# Shaping a minibinder against an aldehyde-activating protein

How does a small helical protein grip a surface that offers little grease and plenty of charge? This site on an aldehyde-activating protein from a Rhodospirillaceae bacterium combines polar loops, a few hydrophobic side chains, and several charged ones, mostly positive. A binder must pay for displacing water from these groups with good packing and well-placed polar partners.

Target sequence: MRIDGRCHCGNLGFALETALTWETLRPRECDCSFCRAHAARCVSDPQGRAAIFVADPDRLVRYRFGLRTAAFLLCGNCGVYIGAWAEEEQGGFATLNLRATAHRDRPGAATSYGHETAEGRRARRRKRWTPAELRLGAAPPDAPGTA

Starting binder, 94 residues: NRKLRRGIRIARRILRMLGEGNTDFDEIGKQVVQIIKLFLPNKELNRKLQKTYRLVMDSESDPSLVAEAKRVAREALRLLQHDEATGHDHDHNN

Every structure and binding effect here is computed by a structure prediction model, not measured. Mutations are always in the binder, and each variant is built from and compared with the current lead, initially the starting design.

## 1. Lys37Arg + Leu40Phe + Tyr53Asp

Lys37 rests against target Ala19, Leu40 grazes it, and Tyr53 packs against target Leu20 and Thr24. Predicted binding is far weaker, with no reliable bound arrangement. Putting a charge where a ring met leucine is a plausible cause, but the three mutations cannot be separated.

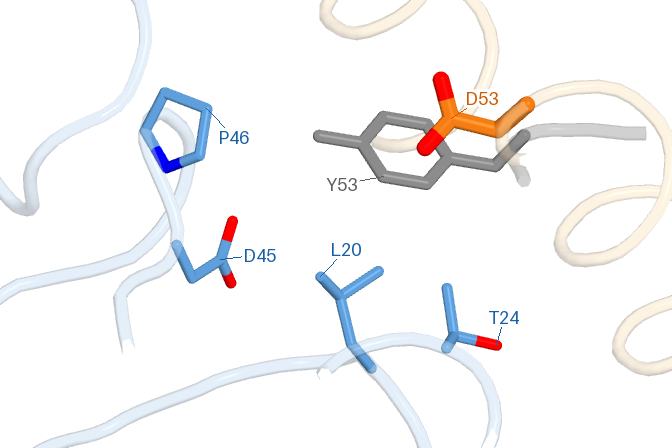
Tyr53Asp overlaid on the earlier pose near Leu20 and Thr24, with the old side chain gray, the new one orange and target residues blue. Here and below, any dashes link polar atoms that lie close in one sampled model; the description keeps to bonds found in a majority of the models.

## 2. Tyr53Val

This variant changes only the helix 3 tyrosine that covers target Leu20 and Thr24. Predicted binding drops sharply, and the model cannot place the binder with confidence. Valine is hydrophobic but short, so the patch probably needs the ring's reach and breadth.

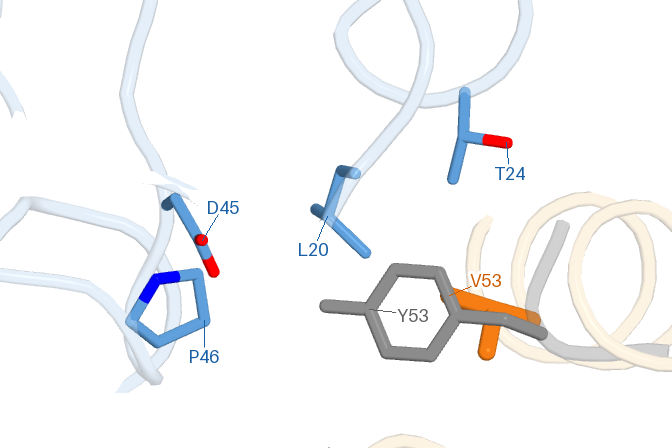
Tyr53Val with target Leu20, Thr24, Asp45 and Pro46.

## 3. Arg54Ser

Arg54 packs against target Thr24 and hydrogen-bonds to its backbone, but also lies against the like-charged target Arg26. Predicted binding is essentially unchanged, and the lead stays. Serine only brushes both residues, so lost contacts may be offset by relief from repulsion.

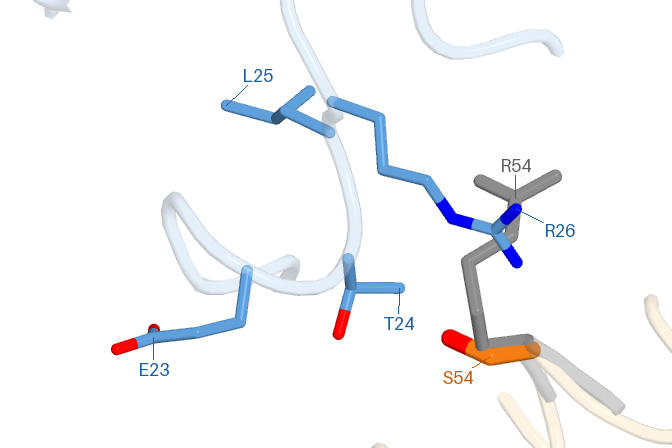
Arg54Ser near target Glu23, Thr24 and Arg26.

## 4. Arg6Glu + Arg74Glu

These arginines, in helices 1 and 4, make no lasting contact with the target. The pair gives stronger predicted binding and becomes the current lead. Neither glutamate engages the target, so direct contacts do not explain the gain. A less positive binder may simply suit this basic site.

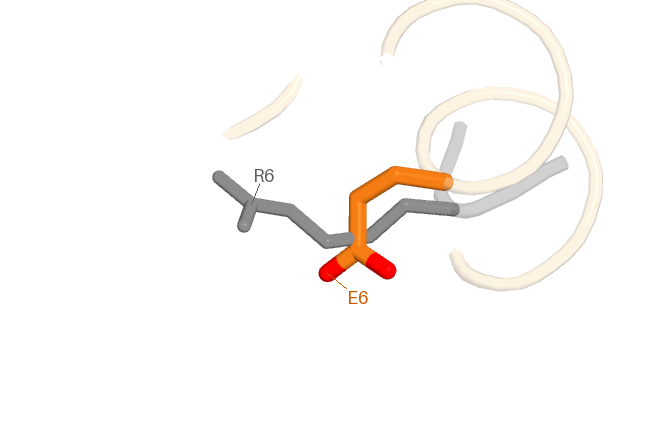
Arg6Glu, with no target residue close enough to draw.

## 5. Asn46Ser + Met57Leu + Asp58Glu

Asn46 grazes target Thr21, Met57 packs against target Arg128, and Asp58 forms a salt bridge with target Arg26. Predicted binding is weaker. Ser46 has no stable contact and Leu57 scarcely reaches Arg128, while Glu58 keeps the bridge. Binder Arg54 trades target Arg26 for a salt bridge with Glu23, and binder Leu40 settles on target Ala19. Poorer packing at position 57 may outweigh these gains.

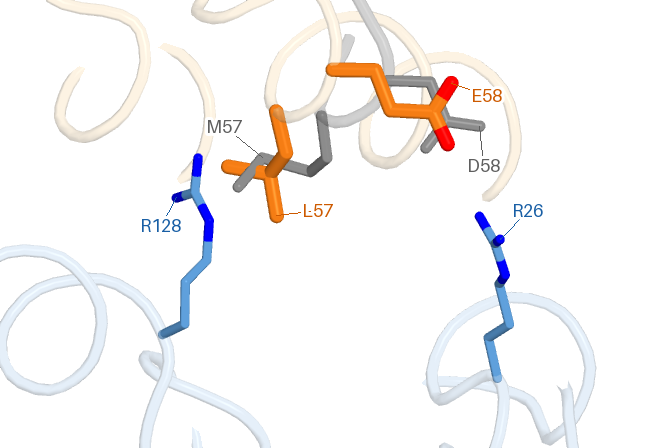
Asp58Glu and Met57Leu with target Arg26 and Arg128.

## 6. Asn46His + Tyr53Leu + Met57Glu

Asn46 lies at the edge of target Thr21, Tyr53 covers target Leu20 and Thr24, and Met57 leans on target Arg128. The result is much weaker predicted binding, without a dependable pose. Given variant 2, losing the ring could be enough, though the other mutations may contribute.

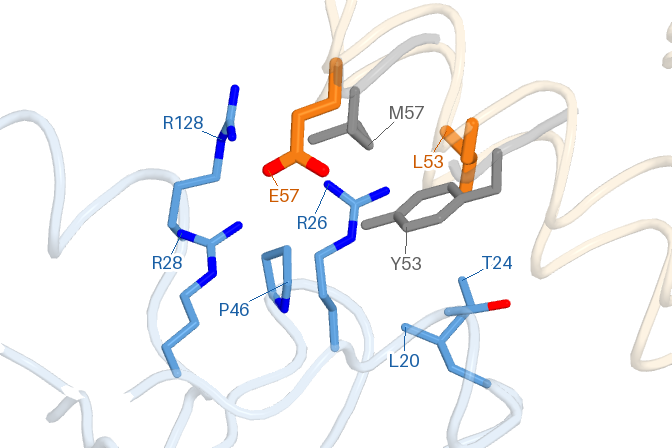
Tyr53Leu and Met57Glu overlaid on the earlier pose, near target Leu20, Thr24 and Arg128.

## 7. Arg54Lys + Met57Ala

In the current lead, Arg54 presses against target Arg26 and Met57 against target Arg128. Together the mutations weaken predicted binding. Lys54 retains the like-charge contact, and Ala57 holds Arg128 only through a backbone hydrogen bond. Binder Phe25 gains packing on target Pro46 and Arg128, while binder Asp26 loses its salt bridges to target Lys127 and Arg128. The missing methionine packing may again matter.

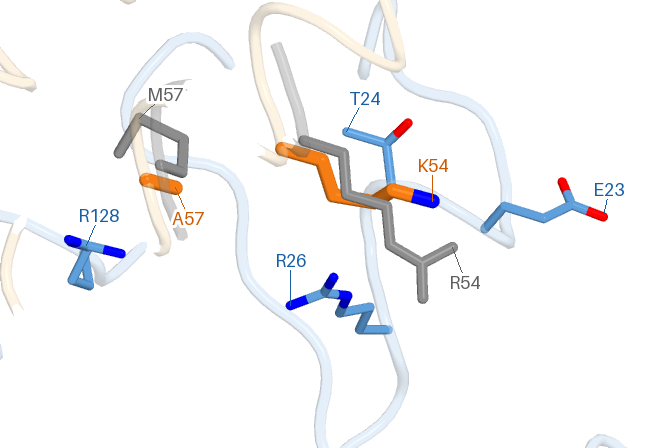
Arg54Lys and Met57Ala near target Thr24, Arg26 and Arg128.

## 8. Gln50Ala

Gln50, in helix 3, hydrogen-bonds to the backbone of target Ala19 and Thr21 and to Thr24, while packing against Leu20 and Thr21. With alanine, predicted binding is far weaker and no convincing complex emerges. A glutamine amide both donates and accepts hydrogen bonds, so a methyl group probably leaves this loop without its partner.

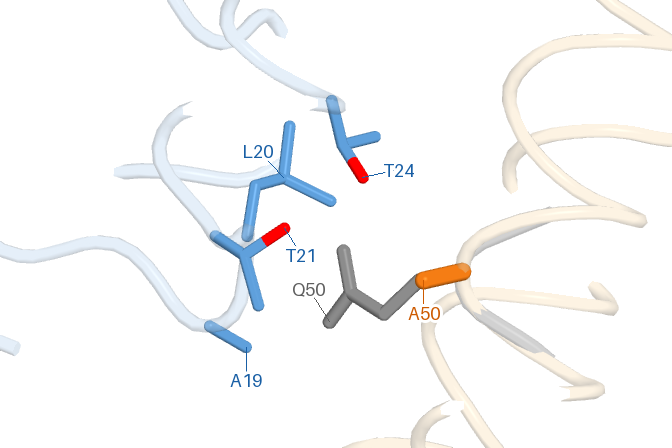
Gln50Ala overlaid on the earlier pose, with target Ala19, Leu20, Thr21 and Thr24.

## 9. Arg54Glu

Here the positive charge lying against target Arg26 is reversed. Predicted binding comes out weaker. Glu54 does pack against Arg26 and form a salt bridge, so the contacts do not explain the loss. An attractive charge pair is no guarantee of a better design.

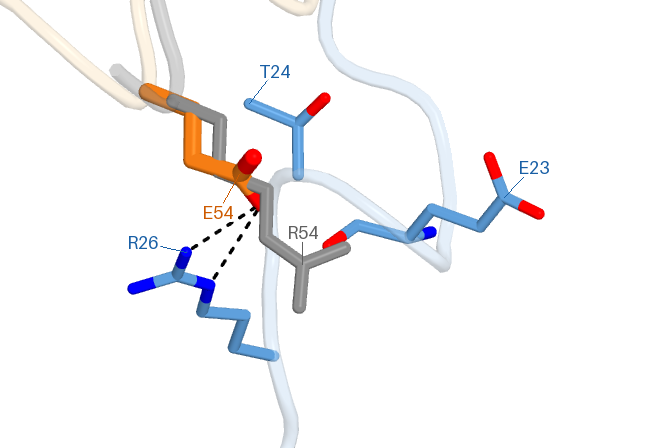
Arg54Glu beside target Glu23, Thr24 and Arg26.

## 10. Lys30Ala + Tyr53Asn

Lys30, in helix 2, lies against target Gln47, and Tyr53 against target Leu20 and Thr24. Predicted binding falls steeply, leaving the pose uncertain. Small, polar asparagine is unlikely to replace the ring's packing, although this variant cannot isolate its effect.

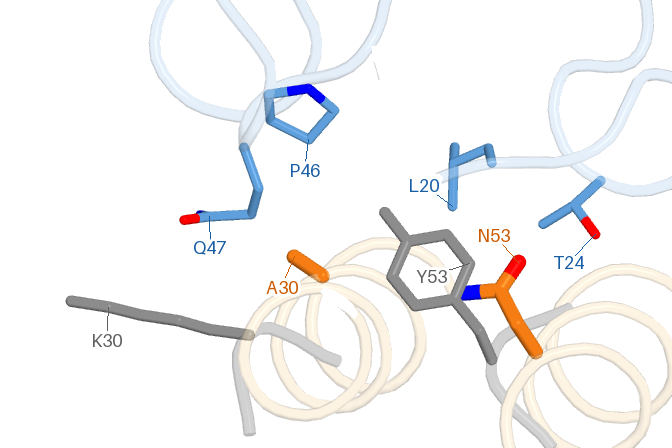
Tyr53Asn and Lys30Ala with target Leu20, Thr24, Pro46 and Gln47.

## 11. Gln50Phe

An aromatic ring replaces the amide that bonds to target Ala19, Thr21 and Thr24. Much weaker predicted binding follows, with no trustworthy placement. Phenylalanine supplies bulk but cannot make those hydrogen bonds. Together with alanine, it suggests that this position needs well-fitted polar groups.

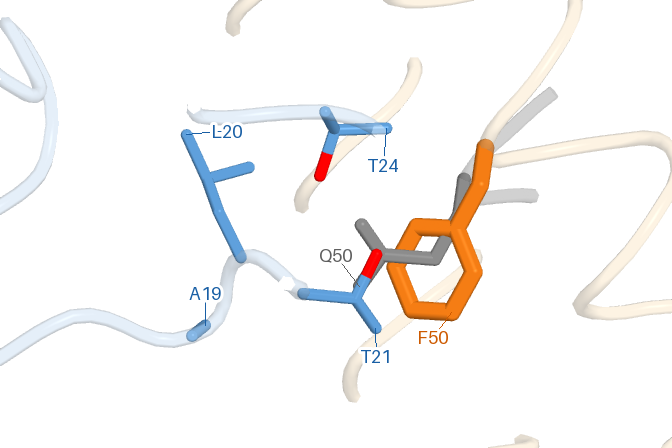
Gln50Phe with target Ala19, Leu20, Thr21 and Thr24.

## 12. Lys30Gly + Gln50Arg + Asp58Pro

Lys30 touches target Gln47, Gln50 grips the target loop from Ala19 to Thr21, and Asp58 pairs with target Arg26. Predicted binding is far weaker, and the binder finds no settled position. Any mutation could contribute: glycine and proline tend to destabilize helices, and arginine's side chain cannot accept hydrogen bonds as glutamine's does.

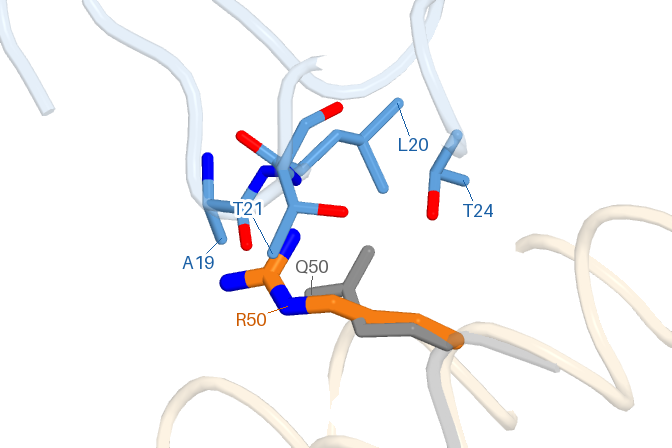
Gln50Arg overlaid on the earlier pose, near target Ala19, Leu20, Thr21 and Thr24.

## 13. Asp26Ser

Binder Asp26, in helix 2, packs against target Lys127 and forms salt bridges with it and Arg128. Serine strengthens predicted binding, making this the current lead. Ser26 merely brushes Lys127, but binder Arg54 gains a hydrogen bond to target Thr24, and the Met57 backbone gains one to target Arg128. Releasing the bridges may let helix 3 seat better.

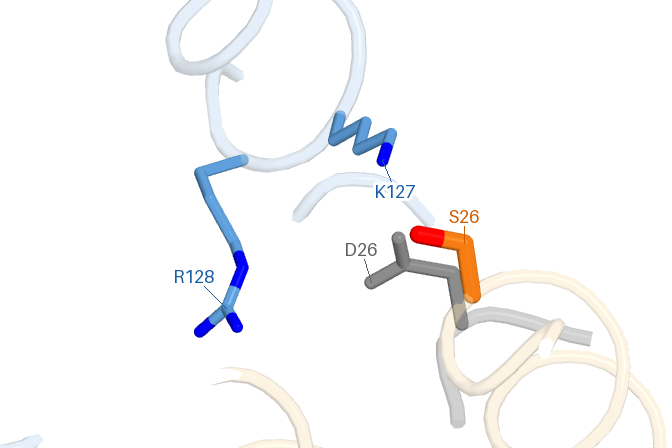
Asp26Ser beside target Lys127 and Arg128.

## 14. Asp58Glu + Glu60Asp

Asp58 pairs with target Arg26, and Glu60 now pairs with target Lys127. Exchanging their lengths makes predicted binding weaker. Glu58 keeps its bridge, but Asp60 loses steady contact. Met57 also stops packing on target Arg128, although Gln50 adds a hydrogen bond to target Thr21. Aspartate may be too short for position 60.

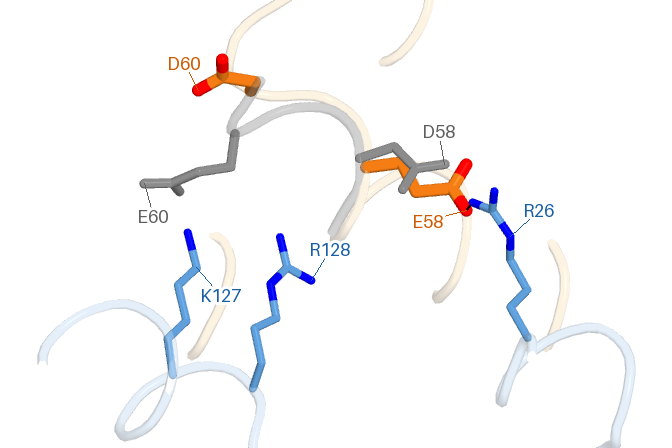
Asp58Glu and Glu60Asp with target Arg26, Lys127 and Arg128.

## 15. Lys30Ala + Leu79Ile + Glu84Leu

Lys30 packs against target Gln47, while Leu79 and Glu84, in helix 4, have no persistent target contacts. Predicted binding is stronger, and all three mutations enter the current lead. Ala30 only skims Gln47 and the other two remain uninvolved, so the contacts do not reveal the cause. Alanine is evidently tolerated here, which points to Tyr53Asn as the problem in variant 10.

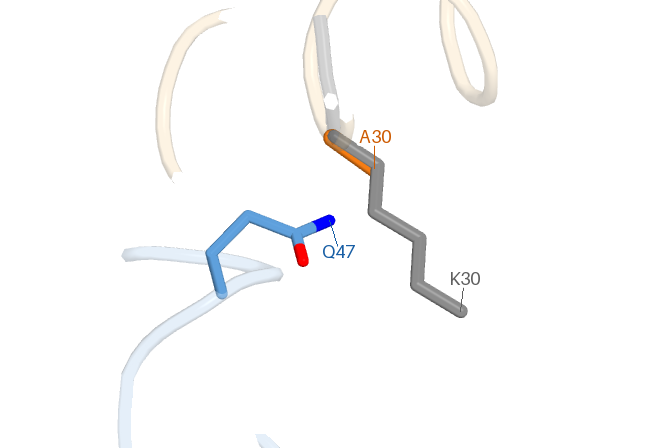
Lys30Ala beside target Gln47.

## 16. Ser26Asp + Lys37Arg + Asp58Glu

Ser26 grazes target Lys127, Lys37 packs on target Ala19 and bonds to the Gln47 backbone, and Asp58 pairs with target Arg26. This combination has weaker predicted binding. Arg37 and Glu58 preserve their predecessors' contacts, Asp26 regains its bridges to target Lys127 and Arg128, and binder Glu60 adds one to Arg128. Undoing variant 13 is a likely cost, though Glu58 may contribute too.

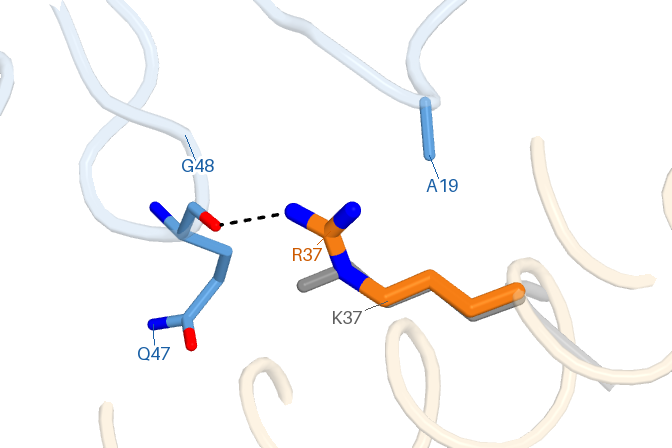
Lys37Arg near target Ala19, Gln47 and Gly48.

## What this target wants from a binder

The best design is variant 15, carrying Arg6Glu + Asp26Ser + Lys30Ala + Arg74Glu + Leu79Ile + Glu84Leu. Its predicted binding is far stronger than the starting design's, and its interface is modelled with confidence.

Final sequence: NRKLREGIRIARRILRMLGEGNTDFSEIGAQVVQIIKLFLPNKELNRKLQKTYRLVMDSESDPSLVAEAKRVAEEALRILQHDLATGHDHDHNN

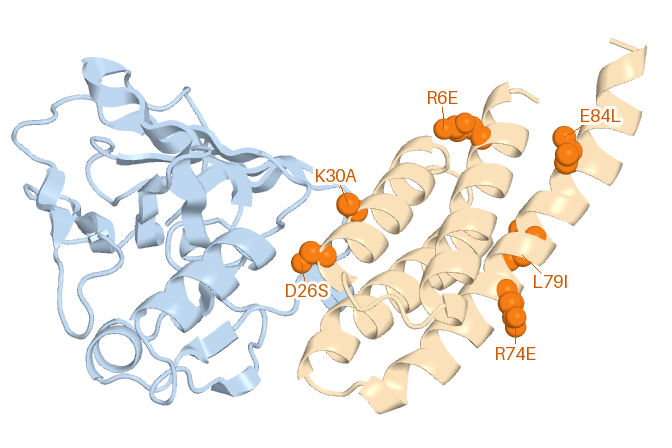
The final complex, with the target pale blue, the binder pale orange and side chains that differ from the start as orange spheres.

The predictions favor an interface centered on helix 3. Gln50 supplies an amide for target Ala19, Thr21 and Thr24, and Tyr53 lays a broad ring over target Leu20 and Thr24. Every variant replacing either has far weaker predicted binding.

Around them, the predictions favor a long, flexible Met57 against target Arg128, Asp58 opposite target Arg26, and Glu60 reaching target Lys127, although these positions were only changed in combinations. Arg54 ends up bonded to target Glu23 and Thr24; serine was tolerated there in the starting design, whereas glutamate was disfavored in a later lead.

On helix 2, Val33 packs on target Gln47, Ile36 and Lys37 meet target Ala19, and Lys37 also bonds to the Gln47 backbone. Small, neutral side chains suit binder positions 26 and 30, and trading the distant Arg6 and Arg74 together for glutamates is favored. Above all, the predictions argue against disturbing Gln50 or Tyr53, and against adding salt bridges for their own sake, as with acids at binder positions 26 and 54.